Q: The target is the ribosomal silencing factor RsfS from Bacteroidales.

Target sequence: MSTLLKTIVEAIEDKKGNNIISLDLSRFDGAICKYFVICNAESTVQVSAIADGVEQDVRKKLGEKVWRVNGRENSLWIAMDYGDIVVHIFQTQMRDYYRLEELWGDAPITKY

Starting binder: GEHLKGLSKDERGDLFMEALEELPQVIDEVLLENPGASREELRRILYEKLEKVKEKYPEYFGDSFDLDRYIDRIIDFFLEQ

A: All structures and rankings here come from computation, and no affinity has been measured.

Q: Binder F16 rests against the target's I32, F36 and V86, and binder F77 against its D96 and Y97. What does F16L+F77A do?

A: The ranking hardly moves, so the starting design remains the template. L16 keeps I32 and V86 and trades F36 for D81, while A77 has no lasting contact. Neither ring appears essential, though opposing effects could cancel.

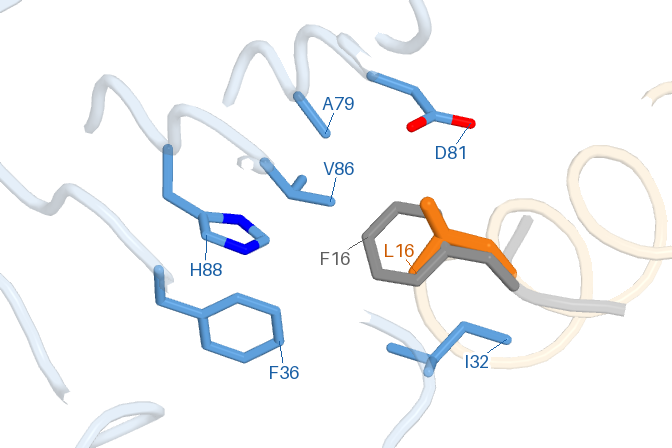
F16L near target I32, F36, D81 and V86, with the old side chain gray, the new one orange and target residues blue. Only one of the repeated predictions is pictured each time, with dashes for its possible hydrogen bonds; a bond that most other predictions lack is treated as absent in the text.

Q: What about K5L+R12Q? Binder K5 has no regular partner, and R12 hydrogen-bonds to the target backbone at I32 and G83.

A: It scores level with the template and is set aside. L5 also stays off the target, and Q12 touches I32 without the hydrogen bonds.

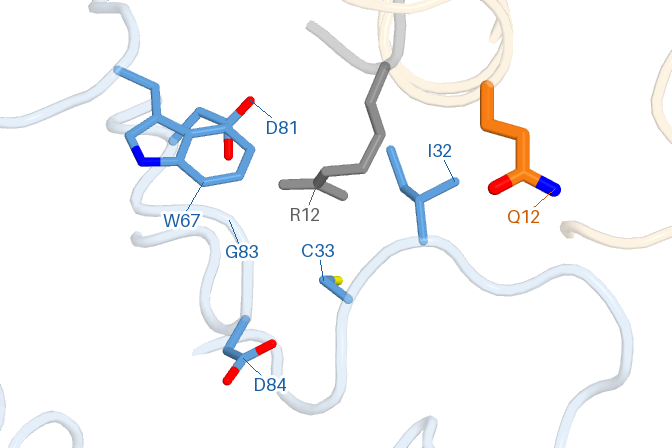
R12Q beside target I32 and G83.

Q: And R12Q alone, replacing that same hydrogen-bonding arginine?

A: Predicted affinity is essentially unchanged, and the template stays. Q12 again just leans on target I32, suggesting that the arginine's bonds add little.

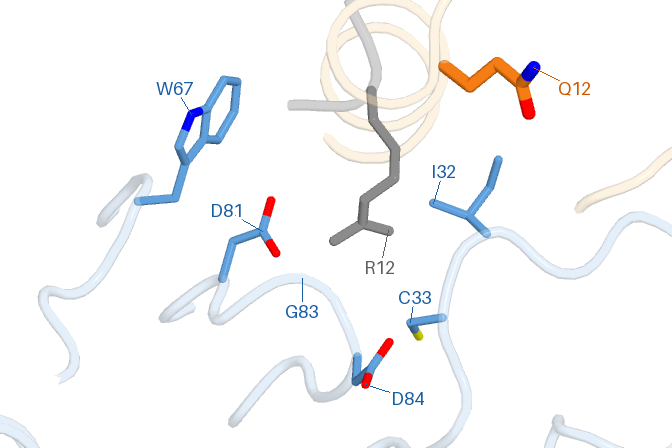
R12Q with target I32, C33 and G83.

Q: F77V changes the helix 3 ring lying against target D96 and Y97. How does it fare?

A: It ranks lower and is dropped, with no reliable placement on the target. Alanine was tolerated here alongside F16L, so losing the ring is an incomplete explanation. Valine's branched side chain may suit the helix poorly.

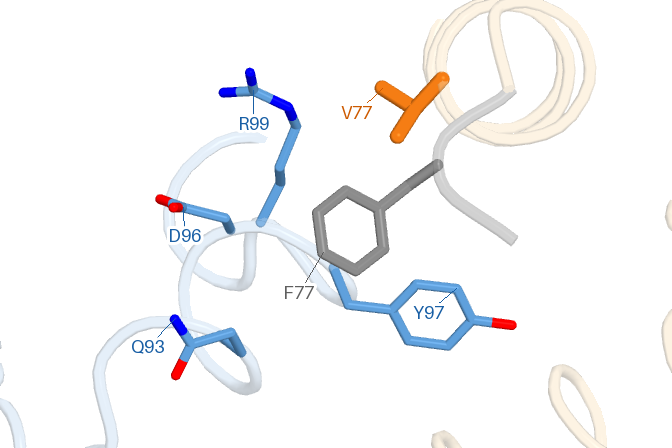
F77V near target D96 and Y97.

Q: F16N puts a polar group in helix 1, where the ring meets target I32, F36 and V86. What happens?

A: This is a better predicted binder and becomes the template. N16 keeps only I32, while binder M17 gains target A79. A small polar residue may let the helix settle more comfortably near the target's acidic D81.

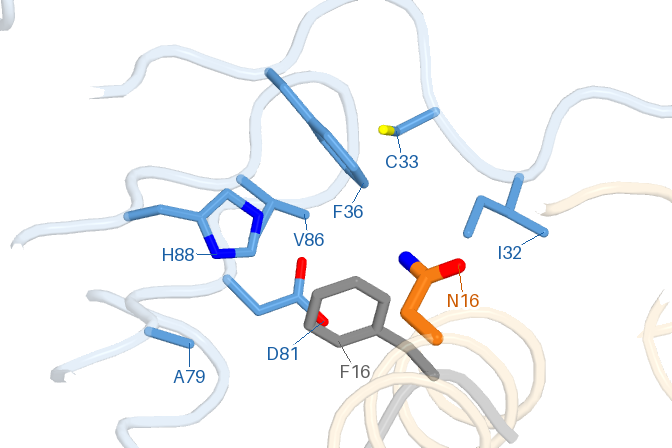
F16N among target I32, F36, D81 and V86.

Q: How about N16F+Y70E? Binder N16 touches target I32, while Y70 hydrogen-bonds to the backbone of target Y98 and lies against R99 and L103.

A: The calculation strongly disfavors it and finds no dependable pose, so it is discarded. Because N16F restores the original residue, this is simply the starting design with Y70E. That points to the tyrosine, whose ring and hydroxyl glutamate probably cannot replace.

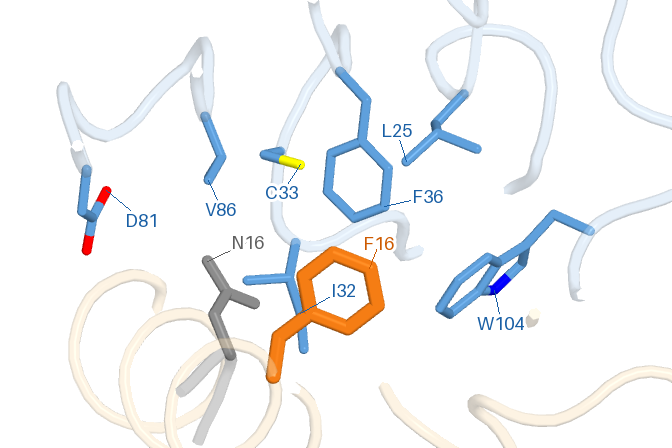
N16F near target I32, F36 and V86.

Q: Binder D14 forms a salt bridge with target R68, L31 touches Y97, and E59 grazes G30, I32 and W104. What comes of D14E+L31M+E59L?

A: It scores below the template and is not kept. E14 preserves the salt bridge, M31 leaves Y97, and L59 only skims the target. The binder shifts, gaining contact with target W77 but losing the hydrogen bond from its E21 to target N70. These losses may matter, but no single mutation can be blamed.

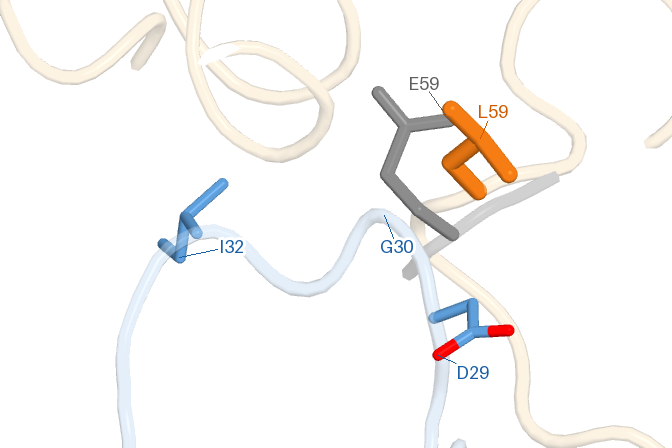
E59L beside target D29, G30 and I32.

Q: What of E21K+G62D+F65N? Binder E21 hydrogen-bonds to target N70, G62 makes a backbone hydrogen bond with L103, and F65 sits against L103.

A: Predicted affinity is lower, so the template stands. In a shifted pose, K21 only brushes N70, D62 drifts toward target F28 and D29, and N65 still meets L103. Losing both hydrogen bonds is a plausible cost, though the mutations are not separated.

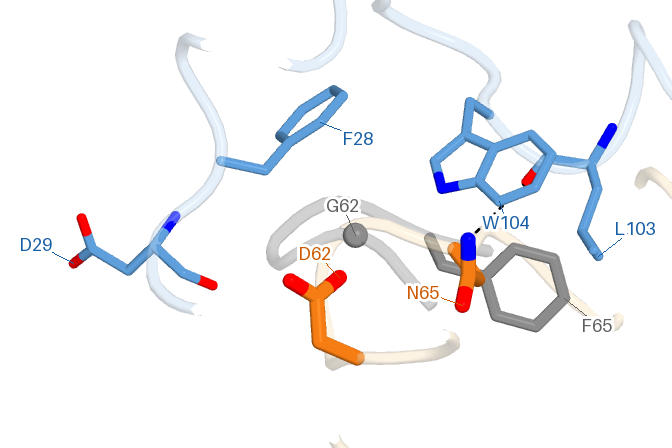
G62D+F65N near target F28, D29, L103 and W104, with the old binder superimposed on the new pose.

Q: Binder G13 is just within reach of target R68 and D81. Y60 lies against target I32 and W104, with a backbone hydrogen bond to the latter. How does G13V+Y60F do?

A: It ranks higher, and both mutations enter the template. V13 now meets W67 and R68, while F60 keeps I32 and W104 without the hydrogen bond. Valine may fill a gap, and phenylalanine may suit its nonpolar neighbors. Either could account for the gain.

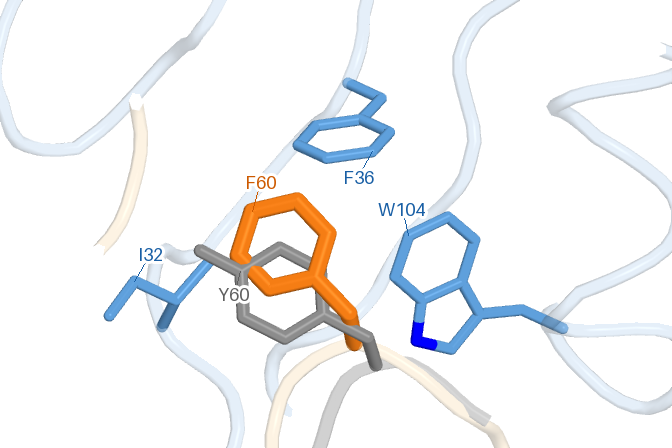
Y60F with target I32, F36 and W104.

Q: What does G1K+P24F+I27S give? Binder G1 skims target D29 and G30, P24 touches W77 and Y98, and I27 touches Y97 and Y98.

A: A much poorer predicted binder, which is dropped. F24 retains W77 and Y98, but K1 and S27 hold no contact and the pose moves. Losing isoleucine's nonpolar support for the two tyrosines is one possible cause among three changes.

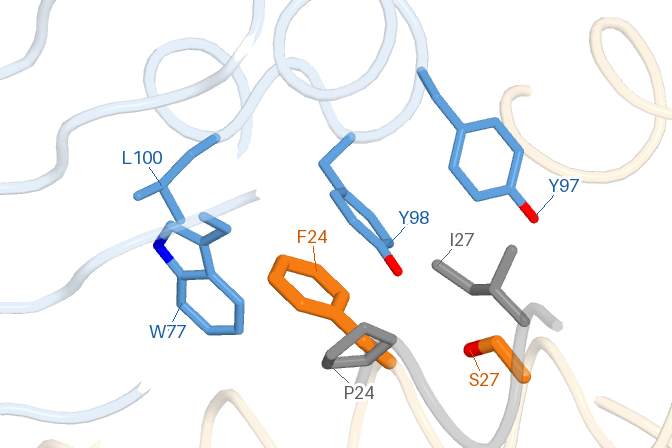
P24F+I27S near target W77, Y97 and Y98.

Q: Consider S64H+Y70M+I74F. Binder S64 hydrogen-bonds to target D106, Y70 bonds to the Y98 backbone and covers R99 and L103, and I74 lightly meets Y97, Y98 and R99.

A: It scores far below the template, lacks a trustworthy pose and is rejected. Methionine cannot make tyrosine's hydrogen bond, which fits the Y70E result, but the larger residues at 64 and 74 could also interfere.

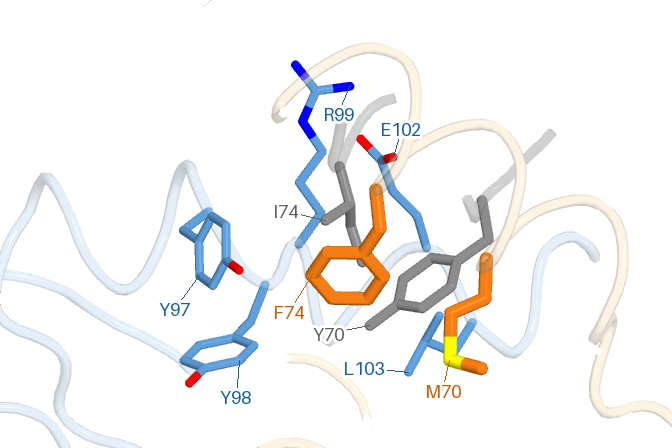
Y70M+I74F beside target Y97, Y98, R99 and L103.

Q: And D14A+P24F+F77A? Binder D14 pairs with target R68, P24 rests on W77 and Y98, and F77 on D96 and Y97.

A: The calculation favors it, and all three are carried forward. F24 nestles among target W77, F90, Y98 and L100, and binder L20 gains F36 and L100. Both alanines make only faint contact. Filling that hydrophobic patch likely helps, although P24F is never tested alone and ranked far lower with G1K+I27S.

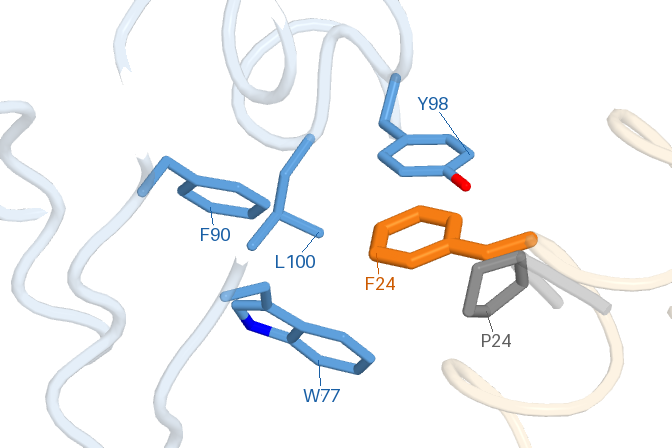
P24F among target W77, F90, Y98 and L100.

Q: Binder D28 hydrogen-bonds to target Y97 and Y98, while E59 grazes G30 and I32. What follows from D28M+E59D?

A: Predicted affinity is much lower, and neither mutation is kept. M28 touches target M94 and Y98 but makes neither hydrogen bond, and D59 remains marginal. The tyrosines probably need a polar partner, though D28M is not isolated.

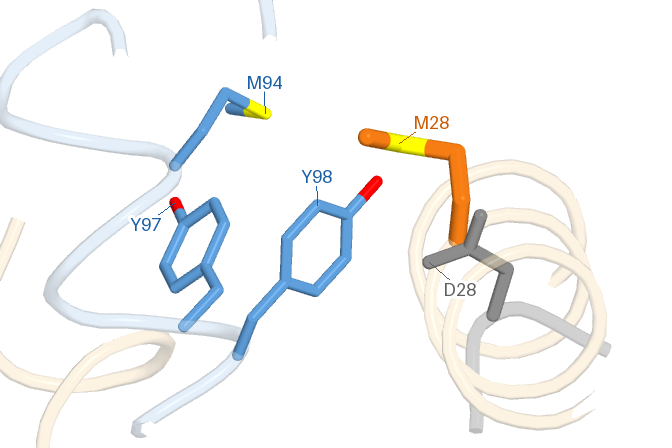
D28M near target M94, Y97 and Y98.

Q: In the current template, binder V13 sits against target D81. What does V13L do?

A: It ranks lower, so valine stays. L13 touches both D81 and G83, and the contacts do not explain the decline. The longer side chain may fit less easily.

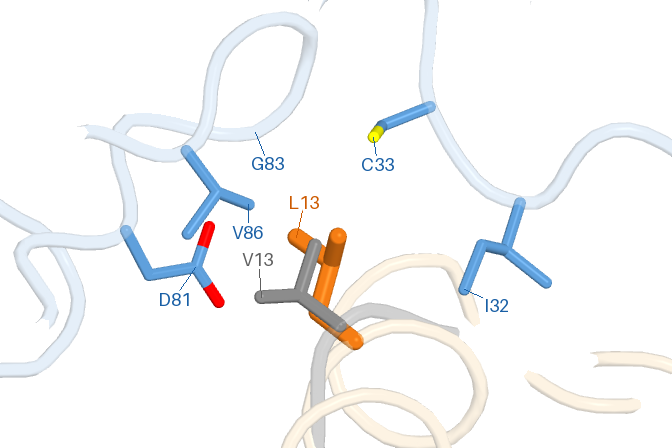
V13L beside target D81 and G83.

Q: What about N16L, where the binder's asparagine touches target I32?

A: This scores far below the template and is discarded. L16 adds target F36, but binder L4 loses I32, F24 loses F90 and D28 loosens against Y98. Leucine seemed comparable to phenylalanine earlier, and asparagine outranks both, so nonpolar bulk here may disturb the seating of helix 1.

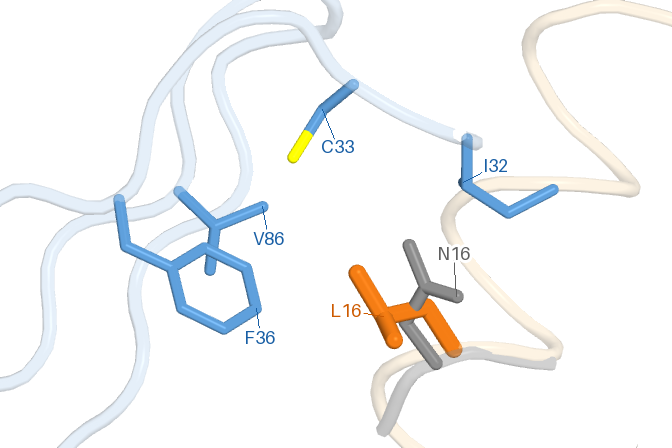
N16L with target I32, F36 and V86.

Q: Binder G62 now has no stable contact, F65 touches target L103, and R73 forms a salt bridge with E102. How does G62P+F65L+R73K compare?

A: It ranks about equal, leaving the template in place. P62 meets target F28, L65 reaches L103 and W104, and K73 touches E102 without the salt bridge. Binder F61 also loses its backbone hydrogen bond to W104, so gains and losses may balance.

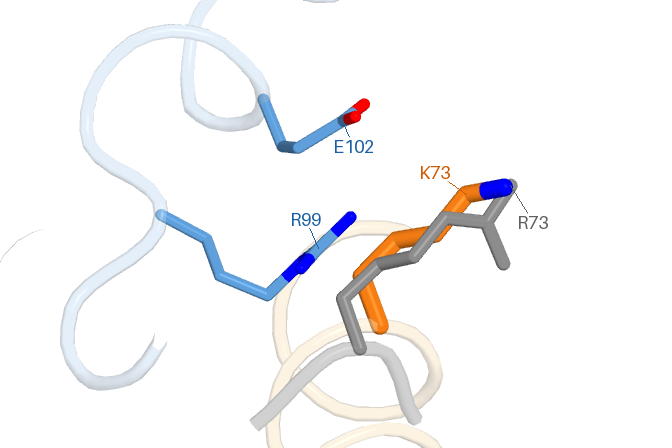
R73K near target R99 and E102.

Q: And F65L by itself, replacing the ring against target L103?

A: The calculation shows no clear preference, so F65 stays. L65 contacts L103 and W104, suggesting that either nonpolar side chain serves.

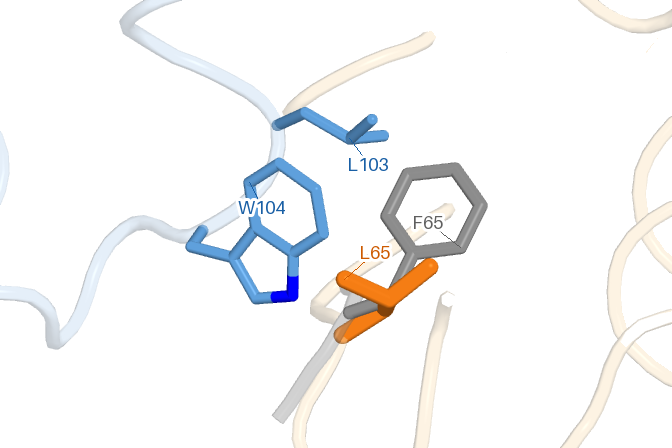
F65L beside target L103 and W104.

Q: Which design is best overall?

A: The one carrying G13V+D14A+F16N+P24F+Y60F+F77A. It ranks far above the start and has a confidently predicted interface.

Its sequence: GEHLKGLSKDERVALNMEALEELFQVIDEVLLENPGASREELRRILYEKLEKVKEKYPEFFGDSFDLDRYIDRIIDAFLEQ

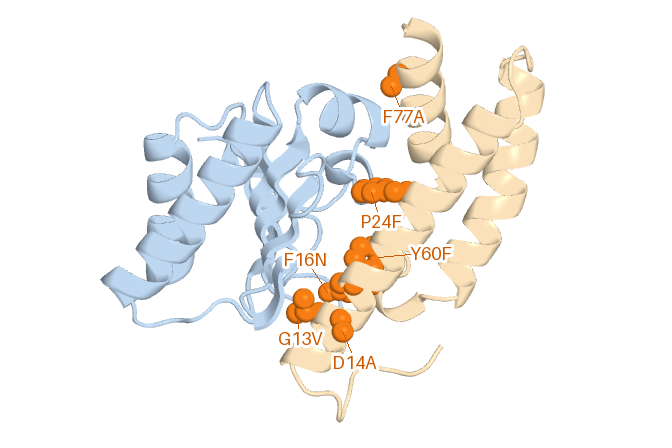
The final complex, with the target pale blue, the binder pale orange and side chains differing from the start as orange spheres.

Q: What does this target want from a binder?

A: The predictions favor nonpolar coverage with a few well-placed hydrogen bonds. In helix 1, binder L20 and F24 cover the patch formed by target F36, W77, F90, Y98 and L100, while M17 lies against R68, N70 and A79. From the binder's loop, F60 covers target I32, F36 and W104, and F61 and F65 meet L103, with leucine also acceptable at 65.

The best design keeps hydrogen bonds from binder E21 to target N70, D28 to Y97 and Y98, and Y70 to the Y98 backbone. Every variant replacing one of these binder residues ranks lower, though always with other mutations present. The hydrogen bonds of binder R12 and the salt bridges of D14 and R73 appear dispensable.

The calculation prefers asparagine at binder position 16, valine over leucine at 13, and tolerates alanine at 77. It argues against large nonpolar residues at 16, valine at 77, and giving up Y70 or the polar side chain at 28.